A binder for this site on a bacterial DUF29 domain-containing protein faced a mixed chemical problem. The site's helices presented leucine, isoleucine and methionine side chains among acidic and basic ones. Covering nonpolar groups is generally favorable, but taking water away from charged groups is costly unless they find suitable partners.

The target sequence was: MCGALSRTHDRKASMTEPSPYTQADRDRWRQLILAKGKEVADKLERVLNNKNVSLEEISLFKDDEPAETKEKRLRRFLDHLMARLRKVEDPRFGYDTERGAFLSVPELDEMPWIDVEP

The starting design, a 73-residue minibinder, was: SEEKLRRFEELIDEIEEVIKRNGGNITFEEVKEIVGDDPEFGVMYWQFYFEYADEPDEVILRLLREYVRERFA

Here is the predicted structure of the unmutated complex.
């Protein structure tokens, strides 16, 4: 019987599990997020100067607004990147609540700004 | 331009005041409230924020002020 629930730890075990990531992983992901943020900020500057930009890699939010201008989409993505940057050292960074597990290192290497937080 | 420099310095002054009031920090929401819909200043702030993200908020602001003074003087 795995019903020793008097300590209230069973439902939070995944939330209190040690992060599987090294500091080298976090440093790498931090640098990737910083580089993306600079890229997006530079794209926003171009949009504000009426220049053509590609947004192919920008749609990362679950609740994208279909009528959103390029400017608003870029600003929202910058907000997201800033939030991710401030959390990269958080022990819960990389935990996917829908999956109930931490993302793999290769998944975060591909997209450390992936929107998986609750 | 001189008008642009004055406008940006005023925004920087407002941000600096909030940093001082908060004891050395400012939240992104507080910056957005001050900057509002000034897209030219907002872009520079984000560019500096991502470039110097390892620095304290007051250092980032000082670097931005130096840039604005050199660029728009």
């Amino acid at each position: 019987m795995c019903g020793a629930l008097s300590r209230t730890h069973d439902r939070k075990a995944s939330m209190t599990e040690p992060s599987p990531y090294t500091q080298a992983d976090r440093d790498r992901w931090r640098q990737l997020i910083l580089a993306k943020g600079k890229e997006v900020a530079d794209k926003l500057e171009r949009v504000l100067n009426n220049k053509n930009v590609s947004l192919e890699e920008i749609s990362l939010f679950k609740d994208d607004e279909p009528a959103e201008t390029k400017e608003k989409r870029l600003r929202r993505f910058l907000d997201h990147l800033m939030a991710r940057l401030r959390k990269v050292e958080d022990p819960r960074f990389g935990y996917d609540t829908e999956r109930g597990a931490f993302l793999s290192v290769p998944e975060l290497d591909e997209m450390p700004w992936i929107d998986v937080e609750p | 331009s001189e008008e642009k420099l004055r406008r940006f310095e005023e925004l920087i002054d407002e941000i600096e005041e909030v940093i001082k009031r908060n004891g050395g920090n400012i939240t992104f929401e507080e910056v957005k409230e001050i900057v509002g819909d000034d897209p030219e200043f907002g872009v520079m702030y984000w560019q500096f924020y991502f470039e110097y993200a390892d620095e304290p908020d007051e250092v980032i602001l000082r670097l931005l002020r130096e840039y604005v003074r050199e660029r728009f003087a």

Every structure and every judgement of binding here came from computation, not experiment. Each swap was made in the binder, on the best design so far.

## Lys32Arg

Lys32, in the binder's second helix, formed a salt bridge with the target's Asp79. Benchmarked against the starting design, the Lys32Arg variant ranked about equally for predicted binding and was not kept. Arginine preserved the bridge, suggesting that either cation served here. A new bridge between binder Glu51 and target Lys38 brought no evident advantage.

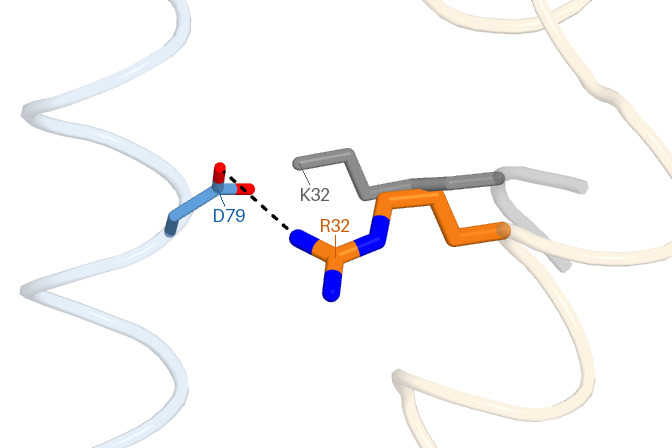
Lys32Arg beside Asp79, with the old side chain in gray, the new one in orange and the target residue in blue. Dashes in these pictures mark polar contacts in a single prediction; the description keeps to bonds found in a majority of the models.

## Pro39Ser

Pro39, in the binder's third helix, rested against the target's Leu48. The Pro39Ser variant was a keeper, predicted to bind better. Serine retained that contact and added hydrogen bonds to target Glu71 and Arg75, while binder Glu51 paired with target Lys38. The gain probably came from the hydroxyl, which can donate and accept hydrogen bonds as proline's ring cannot.

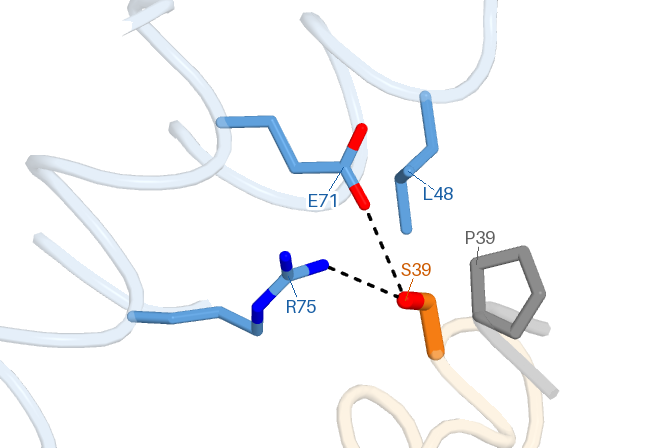
Pro39Ser with target residues Leu48, Glu71 and Arg75.

## Tyr49Thr

Tyr49, farther along the binder's third helix, lay against the target's Leu85. After Tyr49Thr, the binder showed a loss in predicted affinity, so tyrosine stayed. Threonine touched target Met82 instead. Its short, branched side chain apparently could not reach across the nonpolar surface as a ring could.

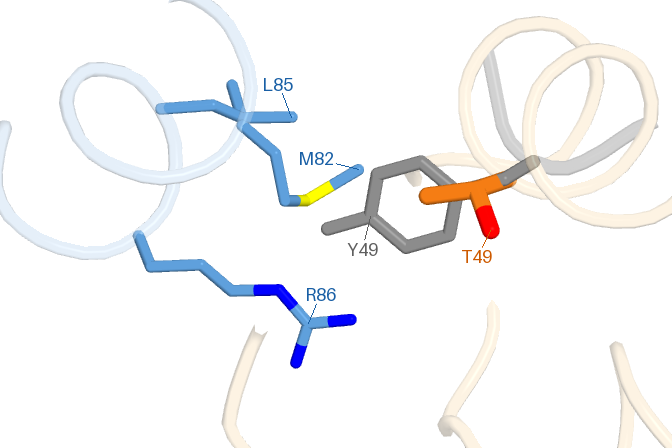
Tyr49Thr with target residues Met82, Leu85 and Arg86.

## Lys32Arg alongside Ser39

With Ser39 in the binder, Lys32 both leaned on the target's Asp79 and formed a salt bridge with it. Against the best design so far, Lys32Arg now ranked lower for predicted binding and was discarded. Arginine kept the bridge but lay close to target Arg75. Repulsion between those cations may explain why a previously neutral swap carried a cost.

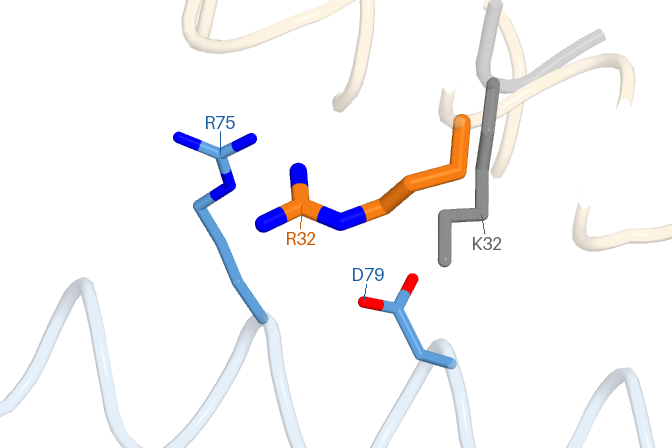
Lys32Arg with target residues Arg75 and Asp79.

## Trp46Tyr

Trp46, in the binder's third helix, touched the target's Met82. The Trp46Tyr variant was kept, as it was computed to bind better. Tyrosine contacted target Leu44, Leu78 and Met82 and hydrogen-bonded to Asp79. Elsewhere, binder Phe50 reached target Leu81, while binder Ala53 lost a backbone hydrogen bond to target Arg30. A smaller ring with a polar tip seemed well matched to a nonpolar patch edged by an acid.

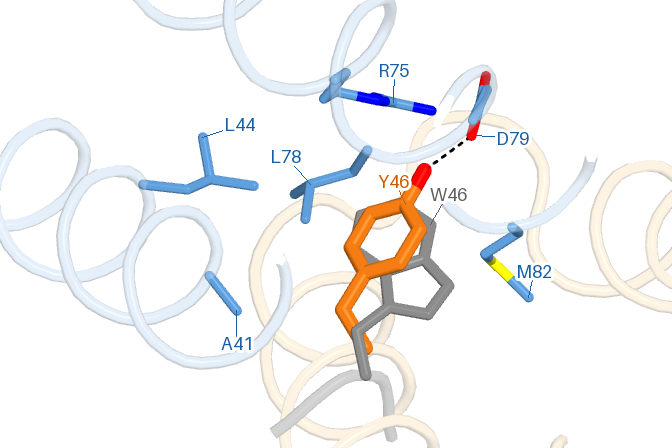
Trp46Tyr among target residues including Leu44, Leu78, Asp79 and Met82.

## Phe28Asp

Phe28, in the binder's second helix, sat against the target's Asp79 and Met82. After Phe28Asp, predicted affinity was roughly level with the best design so far, which stood unchanged. Aspartate touched target Met82 and formed a salt bridge with Arg86. Binder Tyr49 also met that arginine, and binder Ala53 regained its bond to target Arg30. These additions may only have offset the cost of removing a ring and partly burying a charge.

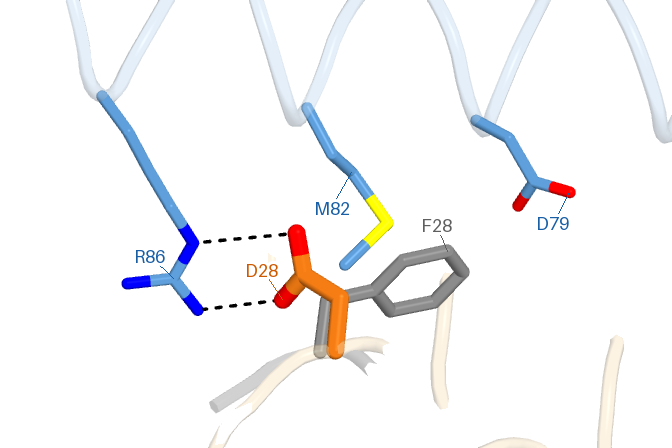
Phe28Asp with target residues Asp79, Met82 and Arg86.

## Gln47Arg

Gln47, in the binder's third helix, touched the target's Ala41 and hydrogen-bonded to its Asp42 and Glu45. Compared with the best design so far, Gln47Arg ranked lower for computed binding and was set aside. Arginine formed salt bridges with both acids, and binder Glu29 gained one with target Arg86. Although the contact with target Ala41 was lost, these changes did not readily explain the decline.

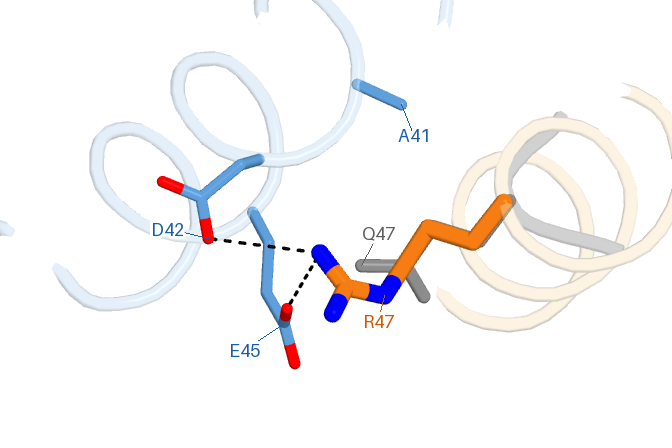
Gln47Arg with target residues Ala41, Asp42 and Glu45.

## Gln47Glu

Gln47Glu replaced the amide that bonded to the target's Asp42 and Glu45 with a carboxylate of similar shape. The variant was dropped, being predicted to bind far worse. Glutamate put negative charge beside both acids and could not donate hydrogen bonds to them. That likely outweighed new backbone bonds from binder Ile26 and Ala53 to target Arg86 and Arg30, respectively. The neutral amide had thus outperformed both charges.

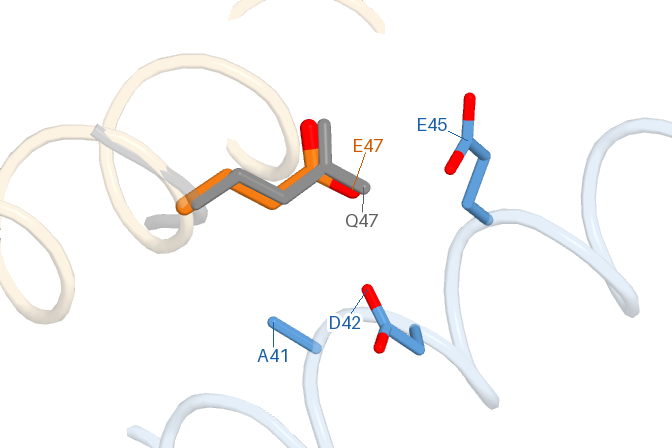
Gln47Glu with target residues Ala41, Asp42 and Glu45.

## Tyr46Glu

The binder's Tyr46 contacted target Leu44, Leu78 and Met82 and hydrogen-bonded to Asp79. After Tyr46Glu, modelled affinity fell, and tyrosine was retained. Glutamate still touched target Leu78 and Met82 but brought like charge near Asp79. Binder Ser39 also lost its bond to target Glu71, and binder Phe50 its contact with target Leu81. Repulsion and poorer packing probably both contributed.

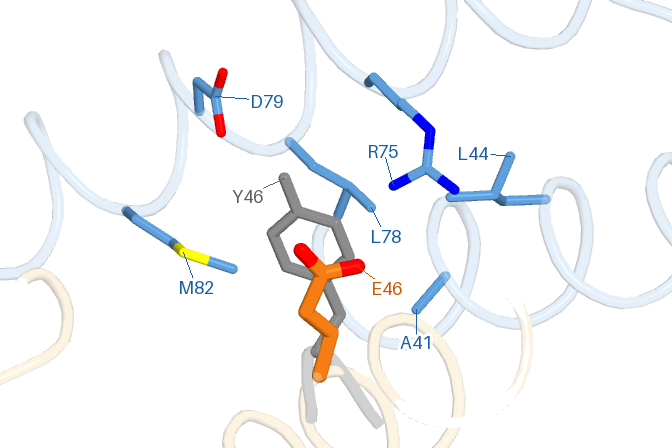
Tyr46Glu among target residues including Leu44, Leu78, Asp79 and Met82.

## Lys32Glu

Lys32Glu reversed the charge of the binder residue paired with the target's Asp79. Set against the best design so far, it ranked lower for predicted binding and was rejected. The salt bridge gave way to neighboring acids, which presumably repelled each other.

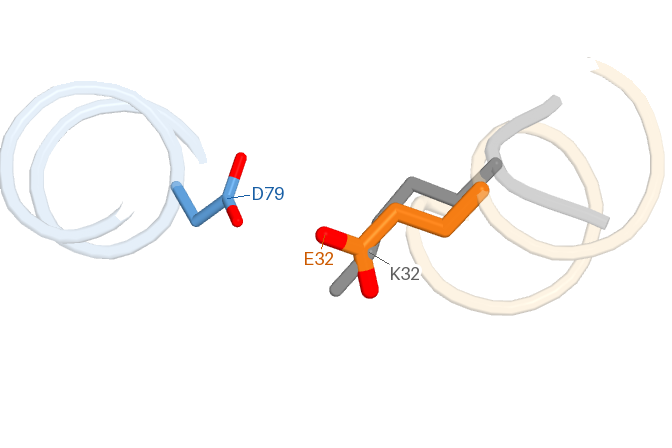
Lys32Glu beside target residue Asp79.

## Phe50Val

Phe50, in the binder's third helix, nestled among the target's Leu34, Gly37, Leu78, Leu81 and Met82. The Phe50Val variant was one to drop, expected to bind far worse. Valine reached only target Leu34, Lys38 and Met82, and seemed too short to fill the space. Despite some new contacts elsewhere, binder Tyr46 parted from target Leu44, and binder Gln47 from target Asp42.

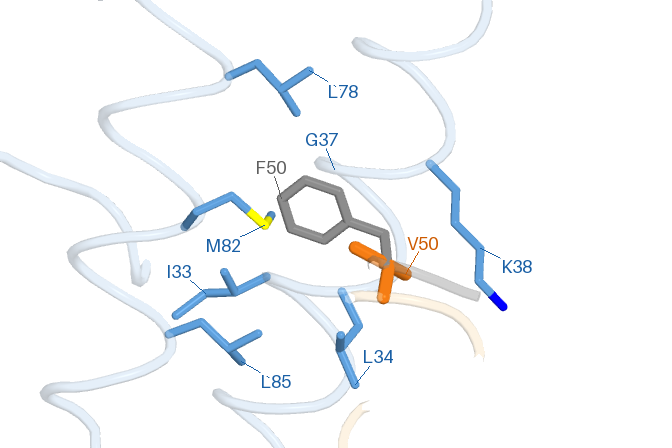
Phe50Val among target residues including Leu34, Gly37, Lys38, Leu78 and Met82.

## Phe28Asn

The binder's Phe28 still held its ring against the target's Asp79 and Met82. After Phe28Asn, the binder showed a gain in predicted affinity, and the swap was carried forward. Asparagine kept the methionine contact and hydrogen-bonded to the aspartate. A neutral amide plausibly suited this acidic neighbor better than either a nonpolar ring or the carboxylate tried earlier.

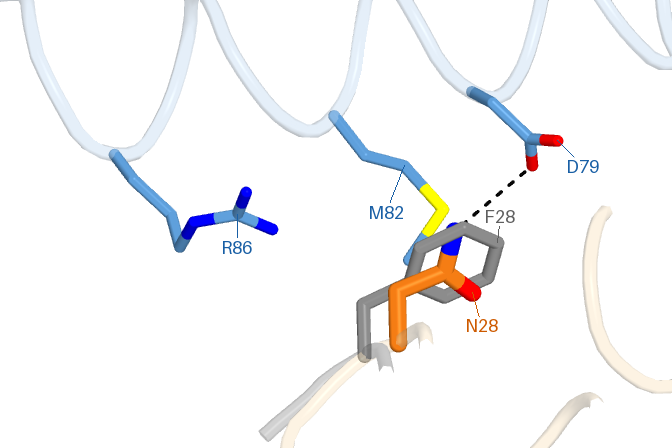
Phe28Asn with target residues Asp79, Met82 and Arg86.

## Tyr49Phe

Tyr49Phe removed the hydroxyl from a binder ring that now lay across the target's Met82 and Leu85. Benchmarked against the best design so far, it ranked about equally for predicted binding and was not adopted. Phenylalanine kept both contacts and added target Arg86, suggesting that the ring mattered more than the hydroxyl. Binder Asn28 traded its bond to target Asp79 for contact with that same arginine, so the bond was apparently replaceable.

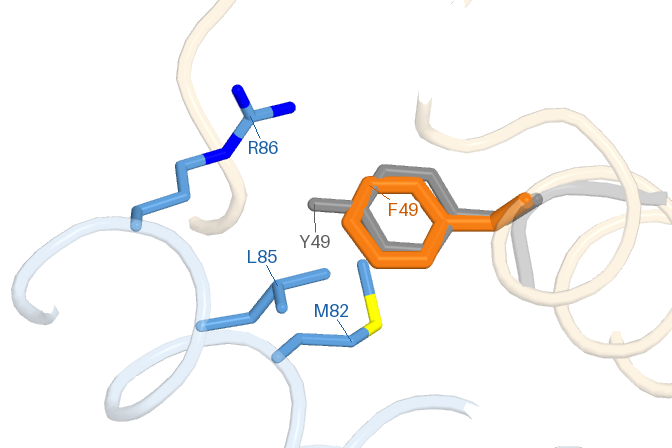
Tyr49Phe with target residues Met82, Leu85 and Arg86.

## Ala53Thr

Ala53, in the loop after the binder's third helix, touched the target's Leu34. The Ala53Thr variant was let go, as it was modelled to bind worse. Threonine kept that contact and added target Leu85, so the contacts offered no explanation for the loss.

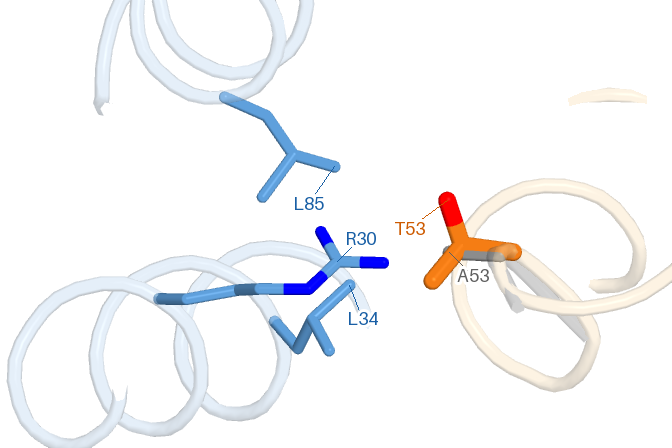
Ala53Thr with target residues Arg30, Leu34 and Leu85.

## Phe50Pro

The binder's Phe50 was by now surrounded by target Leu34, Gly37, Lys38, Leu78, Leu81 and Met82. After Phe50Pro, predicted affinity fell steeply, and the swap was discarded. The binder could not be placed reliably on the target, leaving its contacts unknown. Proline removed the aromatic ring and, lacking a backbone amide hydrogen, may also have disrupted the helix.

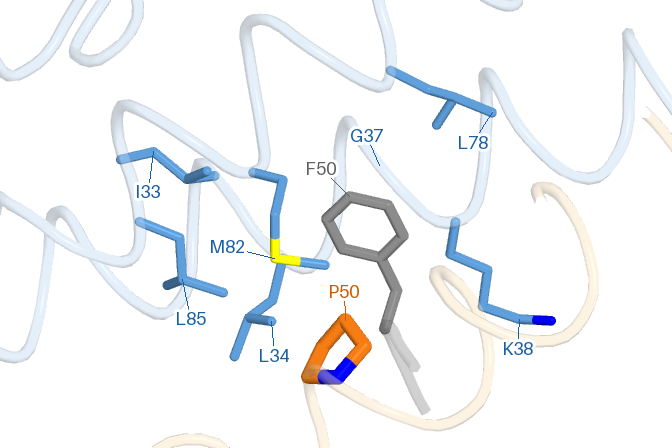
Phe50Pro with target residues including Leu34, Gly37, Leu78 and Met82.

## Tyr49Gly

Tyr49Gly removed the entire binder side chain that covered the target's Met82 and Leu85. Relative to the best design so far, it ranked lower for computed binding and was not kept. Glycine made no lasting contact, and binder Asn28 switched its hydrogen bond from target Asp79 to Arg86. Together with the threonine and phenylalanine results, this pointed to the value of a ring here.

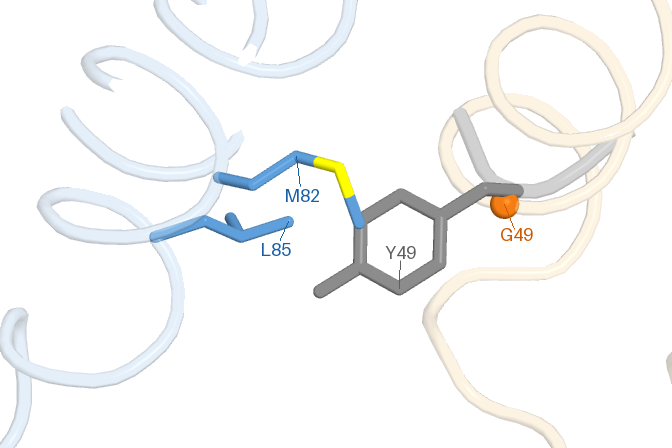
Tyr49Gly with target residues Met82 and Leu85.

## Tyr46Trp

Tyr46Trp restored the original residue where the binder's tyrosine touched target Leu44, Leu78 and Met82 and bonded to Asp79. The variant was dropped, with far worse predicted binding. Tryptophan kept the nonpolar contacts and added target Arg75, to which binder Ser39 also bonded. However, neither tryptophan nor binder Asn28 bonded to target Asp79, and binder Glu51 lost its bridge to target Lys38. The bulkier ring probably unsettled these polar pairings.

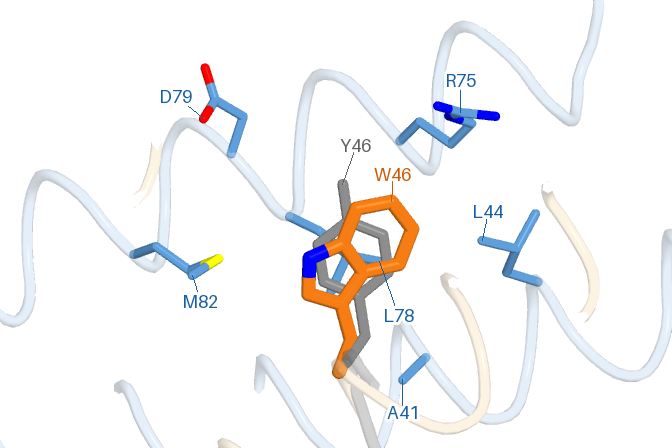
Tyr46Trp among target residues including Leu44, Arg75, Leu78, Asp79 and Met82.

## Phe50Leu

The binder's Phe50 spanned the target from Leu34 and Gly37 to Leu78 and Leu81. After Phe50Leu, the binder showed a large loss in predicted affinity, so phenylalanine remained. Leucine touched target Leu34, Gly37, Lys38 and Met82 but missed Leu78 and Leu81, and binder Asn28, Tyr46 and Ala53 also lost contacts. As with valine, nonpolar character seemed insufficient without the ring's reach.

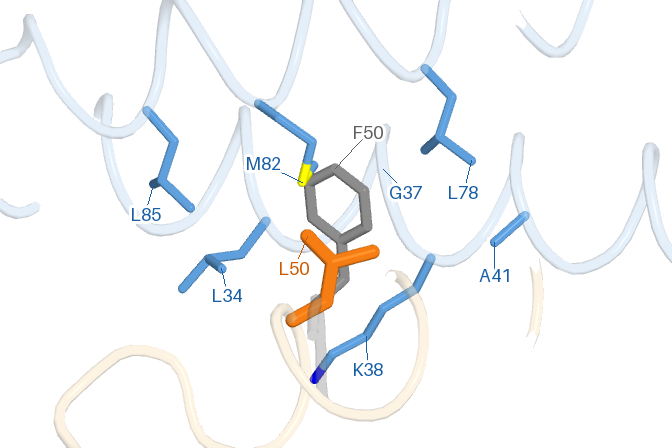
Phe50Leu among target residues including Leu34, Gly37, Lys38, Leu78 and Met82.

## The resulting design

The best design overall carried Phe28Asn + Pro39Ser + Trp46Tyr. It was predicted to bind far better than the start, with a confidently modelled interface.

Its sequence was: SEEKLRRFEELIDEIEEVIKRNGGNITNEEVKEIVGDDSEFGVMYYQFYFEYADEPDEVILRLLREYVRERFA

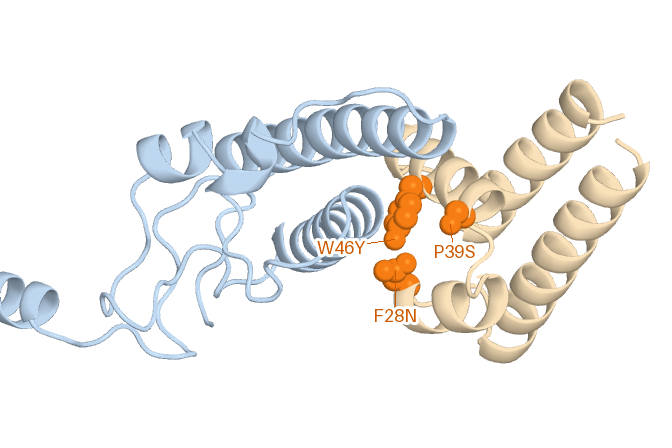
The final complex, with the target in pale blue, the binder in pale orange and side chains that differ from the start as orange spheres.

The predictions favored an aromatic core on the binder's third helix. Position 50 called for phenylalanine, reaching from target Leu34 to Leu78 and Leu81. Position 46 did best with tyrosine, which combined nonpolar packing with a hydrogen bond to target Asp79, and position 49 accepted tyrosine or phenylalanine over target Met82 and Leu85.

Around that core, they favored neutral polar side chains on the binder: Asn28 by target Asp79, Ser39 by target Glu71, and Gln47 by target Asp42 and Glu45. Lysine suited binder position 32, and alanine position 53. Binder Val43 added packing, while Glu51 and Asp54 paired with target Lys38 and Arg30, although none of these was varied.

The choices to avoid, by these predictions, were non-aromatic residues in the core, tryptophan at 46, threonine at 53, acids at 32, 46 or 47, and arginine at 32 or 47, even where it formed salt bridges.